The starting design is a nanobody that sits against the helices and loops of an archaeal AAA ATPase AAA+ lid domain-containing protein. All structures and outcomes here come from computation, with nothing measured in the laboratory.

Target sequence: MPELAARKEIFKIHLEKYKNALKEDIQTLTERLSNKTEDFSGADIESVCREATMAGMREFLGTMEGKEPEKLEGVKFVEYEDFIDAIQEVEEKKERFEEGKRRSEQLAYL

Starting nanobody: DVQLQESGGGLVQAGGSLRLSCAASGSLSNMLITGWWRQAPGKEREFVARILIFIFTELADSVKGRFTISIDSAENTLALQMNRLKPEDTAVYYCFATGSNSYWGQGTQVTVSS

A model of the two together, with the target as the first chain:
Amino acid sequence: MPELAARKEIFKIHLEKYKNALKEDIQTLTERLSNKTEDFSGADIESVCREATMAGMREFLGTMEGKEPEKLEGVKFVEYEDFIDAIQEVEEKKERFEEGKRRSEQLAYL
Amino acid sequence: DVQLQESGGGLVQAGGSLRLSCAASGSLSNMLITGWWRQAPGKEREFVARILIFIFTELADSVKGRFTISIDSAENTLALQMNRLKPEDTAVYYCFATGSNSYWGQGTQVTVSS
Repeated sequence: MPELAARKEIFKIHLEKYKNALKEDIQTLTERLSNKTEDFSGADIESVCREATMAGMREFLGTMEGKEPEKLEGVKFVEYEDFIDAIQEVEEKKERFEEGKRRSEQLAYL
Repeated sequence: DVQLQESGGGLVQAGGSLRLSCAASGSLSNMLITGWWRQAPGKEREFVARILIFIFTELADSVKGRFTISIDSAENTLALQMNRLKPEDTAVYYCFATGSNSYWGQGTQVTVSS
């Protein structure tokens, strides 16, 4: 499992291409997210980034109707809350996986 | 910086098809929005189609069911397949890409004769 500094760098790698669409500064955002993702793997962090950016995009699509391309320049559509929601979903999936693993291990002692 | 170059325009009979391509000098995967706009003589530029983050596509109502937009990451190109063309589709078609900055191609002429 990556440590805090490594998690910050992993978030930066996955979010760099979206940095101009993030409502929060990427340095501040990645620091906040790394602090909330203890025990997350690199794959978990990738999933958080993907889900958060997709959620922000879906919300944005509802507001884009027919706007001139220059008005879309520099649009910021990924919010911190999108990441918090994504973190929660990954945590729920990890919990279900660990519960299944514990059950399988218990059965193996029979 | 990204440079965009359209190709594939031309003269076609109504009901025909054309495929436009847009070659990019930089990676399109770094762009949040890529797409096509068009401008007919004496008219304002109008939206045709776009792709957001390589996942979500949107087409103008006037072209839905006739046009398809796609992107080829390996070839770093954006394509617009135009089927069942109508005279009102006659315009200069511009490729665009937008992120922190906006980039436009020089345009390619599409002319649909009746």

Numbering runs sequentially along each chain, without an antibody scheme. In the binder's CDR2 loop, Leu52, Ile53 and Phe56 cover a hydrophobic patch formed by target Tyr18, Met57, Phe60, Leu61 and Met64. CDR1 rests on target Leu72 and Phe77, while CDR3 and the framework meet the target stretch from Lys67 to Gly74. Each round alters the template, meaning the best design so far.

In round 1, what happens when the binder changes asparagine 30 to leucine?

Result: Predicted binding is essentially unchanged, and the template stays. Asn30, in CDR1, has no lasting contact with the target, and leucine only grazes target Asn20. Binder Leu32 loses its contact with target Phe77, at no evident cost.

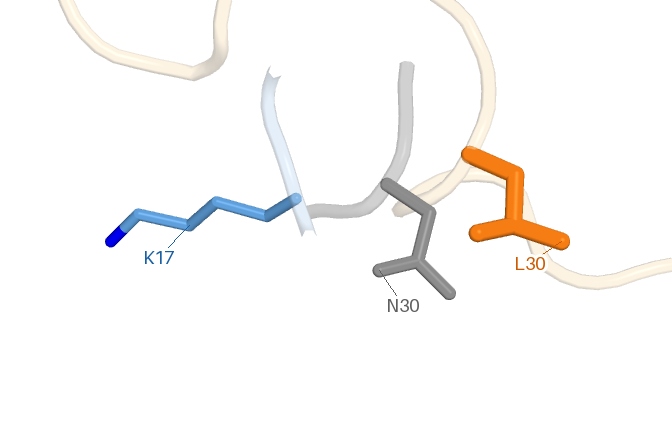
Asparagine 30 to leucine, with the old side chain in gray, the new one in orange and target Lys17 in blue. These views use one predicted model apiece and draw its polar contacts as dashes; a bond that most other predictions lack is treated as absent in the text.

Round 2 changes leucine 32 to glutamate in CDR1. How does the design fare?

Result: It is predicted to bind more weakly, so leucine stays. Leu32 lies against target Phe77, whereas the glutamate variant cannot be placed reliably. A likely reason is that a carboxylate gives up water to approach an aromatic surface and gets little in return.

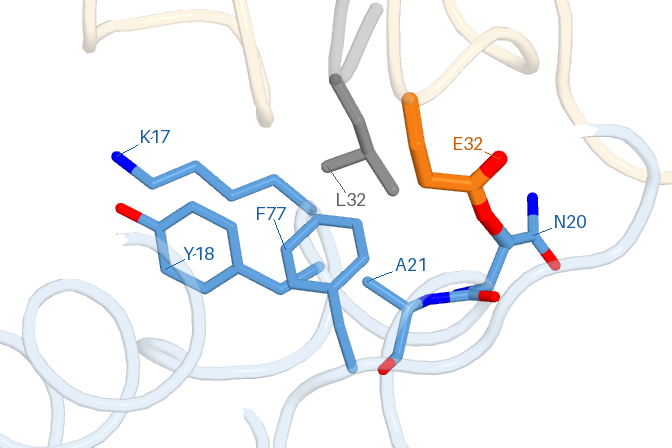
Leucine 32 to glutamate, near target Tyr18, Asn20, Ala21 and Phe77.

What comes of glutamate 58 to valine, the CDR2 substitution in round 3?

Result: Predicted binding is about the same, and the substitution is not kept. Glu58 only brushes target Met64, so there may be little to lose. The valine variant has no dependable pose, however, which leaves that reading uncertain.

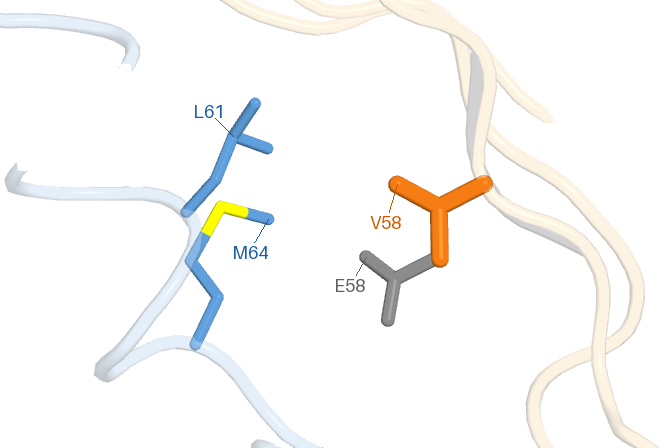
Glutamate 58 to valine, overlaid on the template's pose beside target Leu61 and Met64.

Round 4 takes leucine 52 to isoleucine in CDR2. What is the effect?

Result: Predicted binding is improved, and this design becomes the template. Ile52 keeps leucine's contacts with target Met57, Phe60, Leu61 and Met64 and also reaches Phe77. The two side chains are equal in size and similarly hydrophobic, so the gain probably comes from shape, with isoleucine branching closer to the backbone.

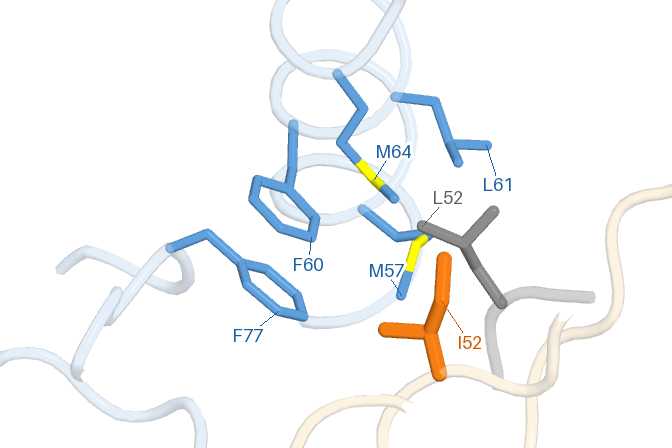
Leucine 52 to isoleucine, among target Met57, Phe60, Leu61, Met64 and Phe77.

Round 5 combines threonine 98 to asparagine, serine 100 to threonine and serine 102 to asparagine. What follows from these CDR3 substitutions?

Result: The design is far less likely to bind, by the model, and all three are discarded. In the template, Thr98 rests on target Glu73 and Ser100 skims it, while binder Ser102 fits against target Glu70 and Glu73 and hydrogen-bonds to the latter. The variant finds no reliable placement. Larger side chains may disrupt this close polar fit, but no single substitution can be blamed.

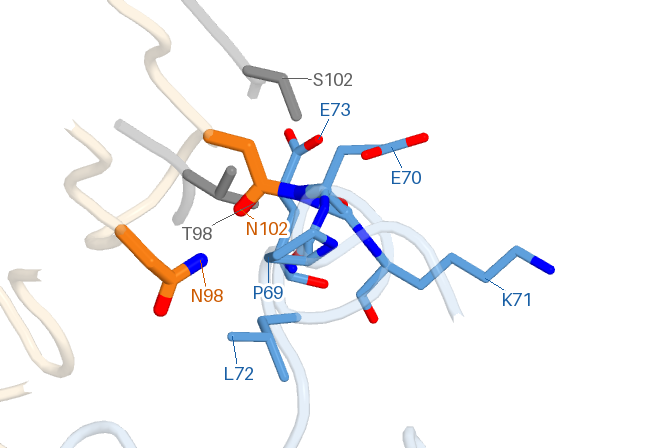
Serine 102 to asparagine and threonine 98 to asparagine, along target Pro69 to Glu73.

What does serine 100 to arginine do in round 6?

Result: It makes no appreciable difference to predicted binding, and serine remains. Ser100 hardly reaches target Glu73, and arginine makes only glancing contact with target Glu73 and Gly74. A nearby opposite charge does not guarantee a salt bridge, and none appears here.

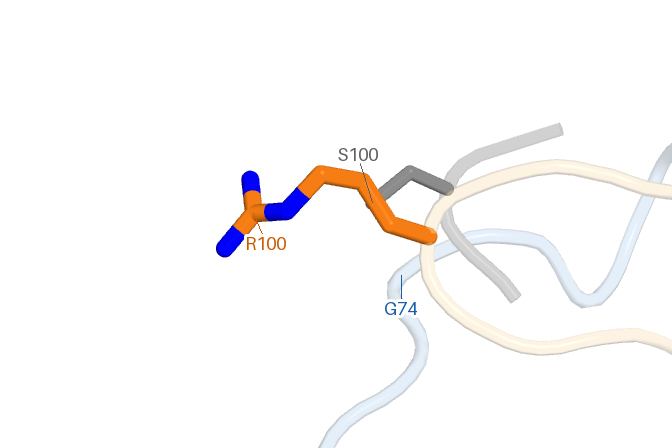
Serine 100 to arginine, near target Gly74.

And glycine 99 to alanine, next door in CDR3, in round 7?

Result: Predicted binding holds level, and the template is retained. Both residues make the same backbone-to-backbone hydrogen bond with target Gly74. That bond needs no side chain, and the added methyl group seems to be tolerated without contributing.

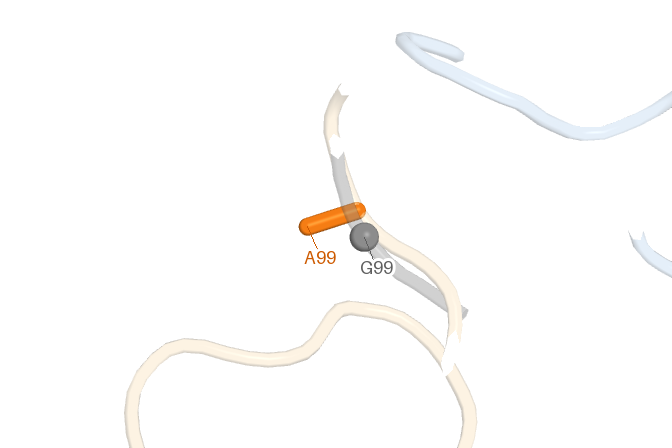
Glycine 99 to alanine, with no target residue close enough to be drawn.

Round 8 changes serine 102 to aspartate. How does it compare with the template?

Result: Predicted binding is sharply reduced, so serine stays. Ser102 nestles against target Glu70 and Glu73, with hydrogen bonds to Glu73, and the aspartate variant cannot be positioned with confidence. A negative charge beside two glutamates is probably repelled, and aspartate also lacks serine's hydrogen-bond-donating hydroxyl. Size may matter too, since neutral asparagine here is part of the loss in round 5.

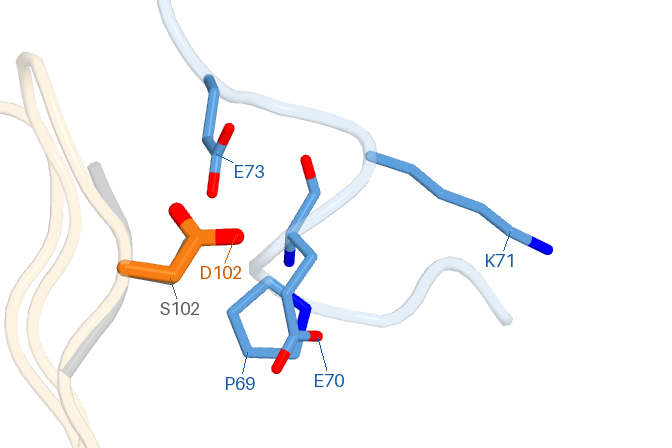
Serine 102 to aspartate, overlaid on the template's pose by target Pro69, Glu70, Lys71 and Glu73.

In round 9, what is the effect of isoleucine 53 to leucine in CDR2?

Result: The design is predicted to bind more tightly and is the new template. Leu53 keeps the contacts with target Tyr18 and Phe77 and extends to Asn20 and Ala21. The backbone of binder Ser29 gains a hydrogen bond to target Asn20, although binder Phe56 loses touch with target Met57. Branching farther from the backbone seems to suit this spot, the reverse of position 52.

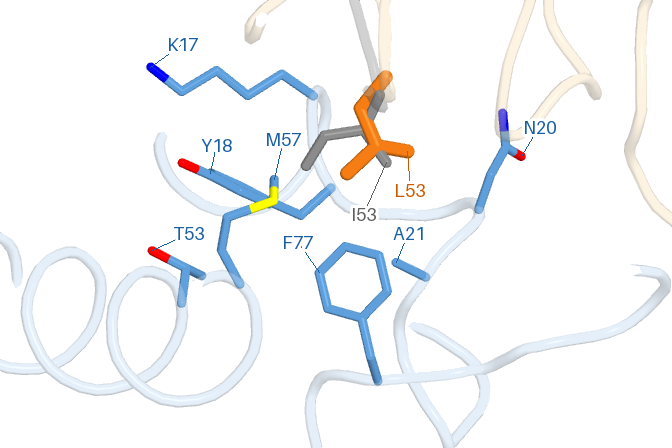
Isoleucine 53 to leucine, among target Tyr18, Asn20, Ala21 and Phe77.

Round 10 brings together isoleucine 52 to leucine, glutamate 58 to aspartate and threonine 98 to histidine. What happens?

Result: Predicted binding falls steeply, and none is carried forward. In the template, Ile52 contacts target Met57, Phe60, Met64 and Phe77, binder Glu58 grazes target Leu61 and Met64, and binder Thr98 sits on target Pro69 and Glu73. The variant has no trustworthy pose. Undoing round 4 plausibly costs something, and histidine may crowd position 98, but the effects cannot be separated.

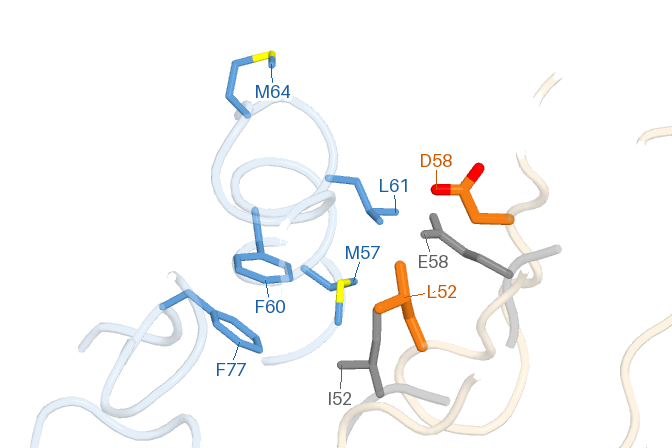
Isoleucine 52 to leucine and glutamate 58 to aspartate, with target Met57, Phe60, Leu61, Met64 and Phe77.

How does isoleucine 55 to glutamate, in CDR2, turn out in round 11?

Result: Predicted binding is reduced, and isoleucine stays. Ile55 leans on target Lys17 and Tyr18, and glutamate trades that packing for a hydrogen bond to Tyr18. Binder Ser29 and Leu53 both let go of target Asn20, and binder Phe56 shifts from target Leu61 to Met54. The new bond apparently does not repay what is lost.

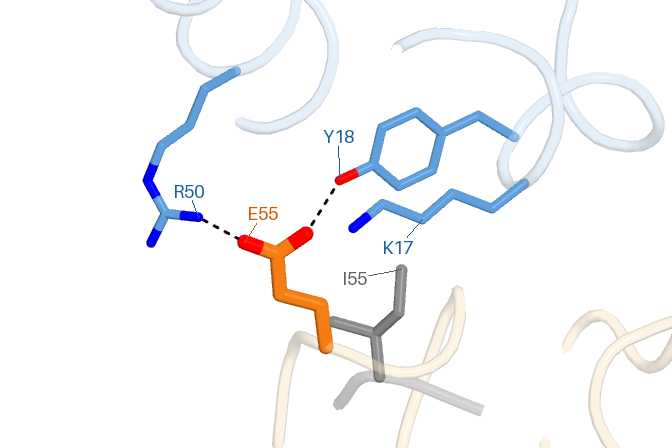
Isoleucine 55 to glutamate, beside target Lys17, Tyr18 and Arg50.

Round 12 changes the neighboring phenylalanine 56 to leucine. What is the outcome?

Result: By the model, this variant is less likely to bind, and it is set aside. Phe56 touches target Leu61, while leucine touches both Met57 and Leu61. Binder Leu32, Leu53 and Glu58 also gain contacts, but Ser29 and Leu53 part from target Asn20, and binder Ile55 from target Lys17. These losses may outweigh the gains, though the contacts alone do not settle it.

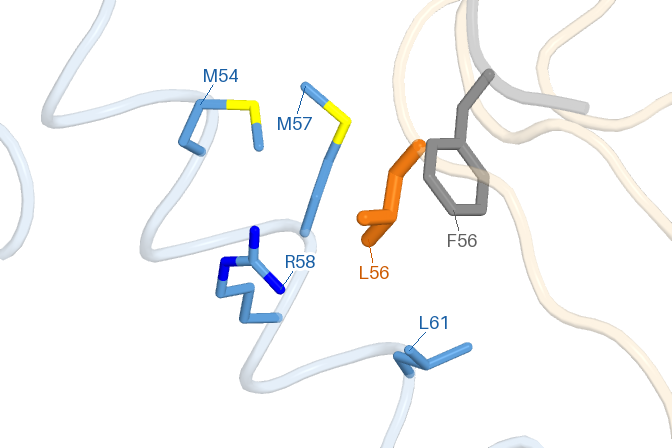
Phenylalanine 56 to leucine, near target Met54, Met57, Arg58 and Leu61.

In round 13, what does leucine 32 to glutamate do on the current template?

Result: The design is predicted to bind far more weakly, and the template stands. Leu32 now lies against target Ala21 as well as Phe77, and glutamate again leaves the binder without a reliable placement. Losses on two different templates suggest that this nonpolar spot disfavors a negative charge.

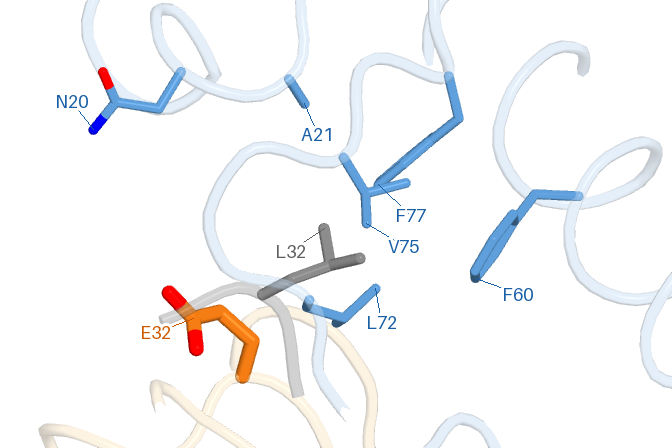
Leucine 32 to glutamate, with target Asn20, Ala21, Val75 and Phe77.

What about threonine 98 to tryptophan in round 14?

Result: Predicted binding is greatly reduced, so threonine remains. Thr98 is tucked against target Pro69 and Glu73, and no convincing pose emerges with tryptophan. Its large ring probably does not fit. This agrees with the losses involving asparagine and histidine here, although those come with other substitutions.

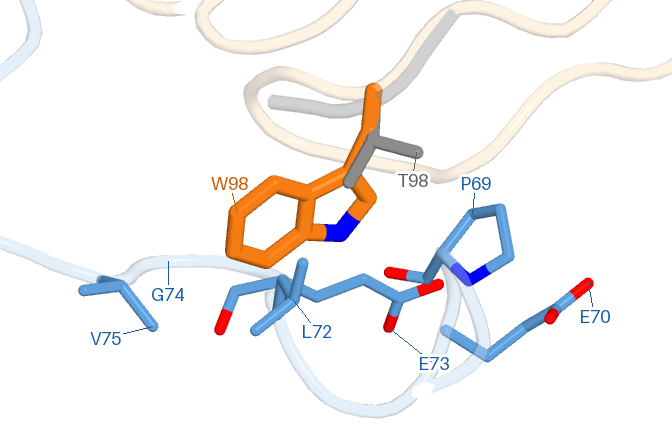
Threonine 98 to tryptophan, overlaid on the template's pose near target Pro69, Leu72, Glu73 and Gly74.

Round 15 joins leucine 32 to valine, glutamate 58 to aspartate and asparagine 101 to lysine. How does the combination fare?

Result: Predicted binding is improved, and all three enter the template. Val32 rests on target Asn20 in place of Ala21 and Phe77. Binder Asp58 has no persistent contact, and Lys101 in CDR3, like the asparagine before it, only skims target Glu73. Elsewhere, binder Phe56 moves from target Leu61 to Met54 and Met57, and binder Ser102 gains a hydrogen bond to the backbone of target Pro69. The benefit may lie in this resettling, and no one substitution can take the credit.

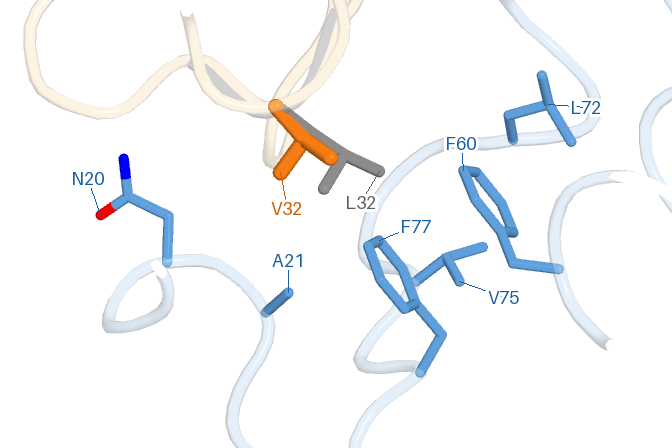
Leucine 32 to valine, with target Asn20, Ala21, Val75 and Phe77.

In round 16, what follows from serine 29 to glutamine, isoleucine 52 to lysine and phenylalanine 96 to valine?

Result: The model makes this design much less likely to bind, and it is dropped. In CDR1, position 29 exchanges its backbone hydrogen bond to target Asn20 for a faint touch on Lys17. Binder Ile52 contacts target Met57, Met64 and Phe77, whereas lysine reaches only Leu61. In CDR3, Val96 still meets target Pro69. Binder Met31, Ile33 and Trp37 lose contacts, while Leu53 and Thr98 gain others. A charge in the hydrophobic patch is a plausible cause, but it is not tested alone.

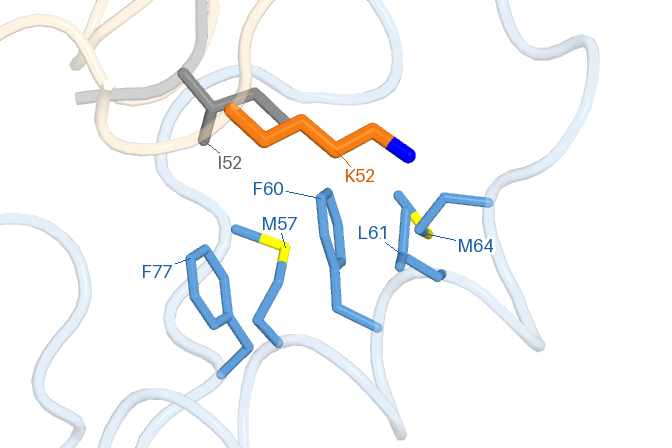
Isoleucine 52 to lysine, among target Met57, Phe60, Leu61, Met64 and Phe77.

Round 17 applies serine 100 to arginine to the current template. What does it do here?

Result: Predicted binding is again about unchanged, and serine is kept. Either residue barely reaches target Glu73 and Gly74, which suggests that this side chain faces mostly into solvent.

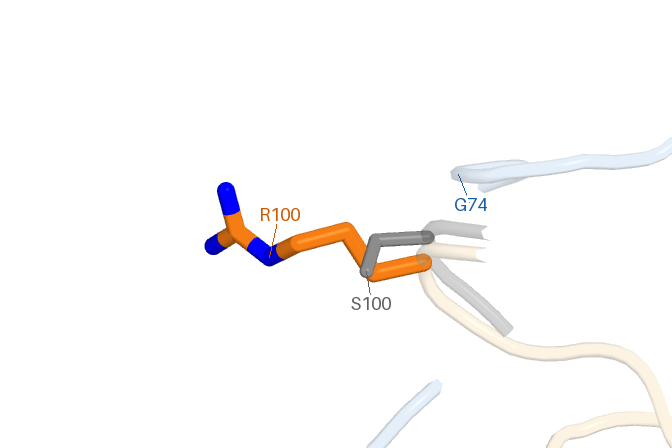
Serine 100 to arginine, beside target Gly74.

How does the design respond to isoleucine 33 to tyrosine, in CDR1, in round 18?

Result: It is predicted to bind more weakly, so isoleucine stays. Ile33 contacts target Phe60 and Leu72, and tyrosine adds Met64 and Phe77. Binder Asp58 picks up target Leu61, but the backbone of binder Met31 loses its hydrogen bond to target Asn20. The bulkier ring may nudge CDR1 out of place even as it touches more of the target.

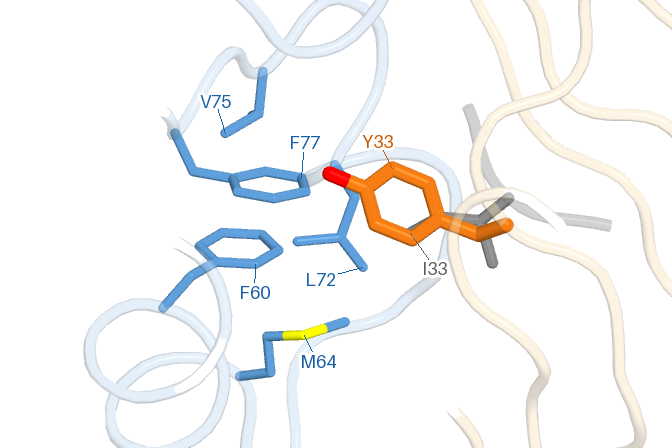
Isoleucine 33 to tyrosine, among target Phe60, Met64, Leu72, Val75 and Phe77.

The best design overall is the template from round 15, which differs from the start by Val32, Ile52, Leu53, Asp58 and Lys101. Its predicted binding is greatly improved over the starting design, and its interface is modelled with moderate confidence.

Final nanobody: DVQLQESGGGLVQAGGSLRLSCAASGSLSNMVITGWWRQAPGKEREFVARIILFIFTDLADSVKGRFTISIDSAENTLALQMNRLKPEDTAVYYCFATGSKSYWGQGTQVTVSS

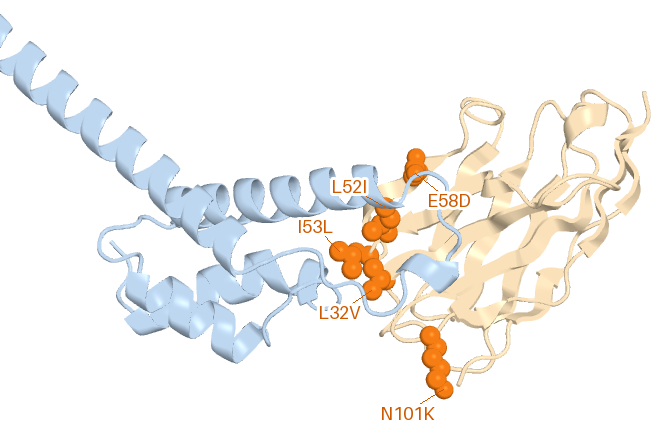
The whole final complex, with the target in pale blue, the binder in pale orange and the side chains that differ from the start as orange spheres.

Against this target, the predictions favor hydrophobic side chains of well-matched shape in CDR2. Binder Ile52 sits on target Met57, Met64 and Phe77, and binder Leu53 on target Tyr18, Asn20, Ala21 and Phe77, with isoleucine at binder position 55 and an aromatic ring at 56 alongside. In CDR1, they favor aliphatic residues at 32 and 33, with backbone hydrogen bonds from Ser29 and Met31 to target Asn20.

Around target Pro69, Glu70 and Glu73, the preference is for the binder's small, hydroxyl-bearing Thr98 and Ser102. Binder Trp37, Phe96 and Trp104 surround target Pro69, though none is varied alone, and the backbone at binder position 99 bonds to target Gly74. Binder positions 30, 58 and 100 appear tolerant of the substitutions tried.

The predictions disfavor acidic residues at binder positions 32, 55 and 102, bulky rings at 33 and 98, leucine at 56 and, less certainly, lysine at 52.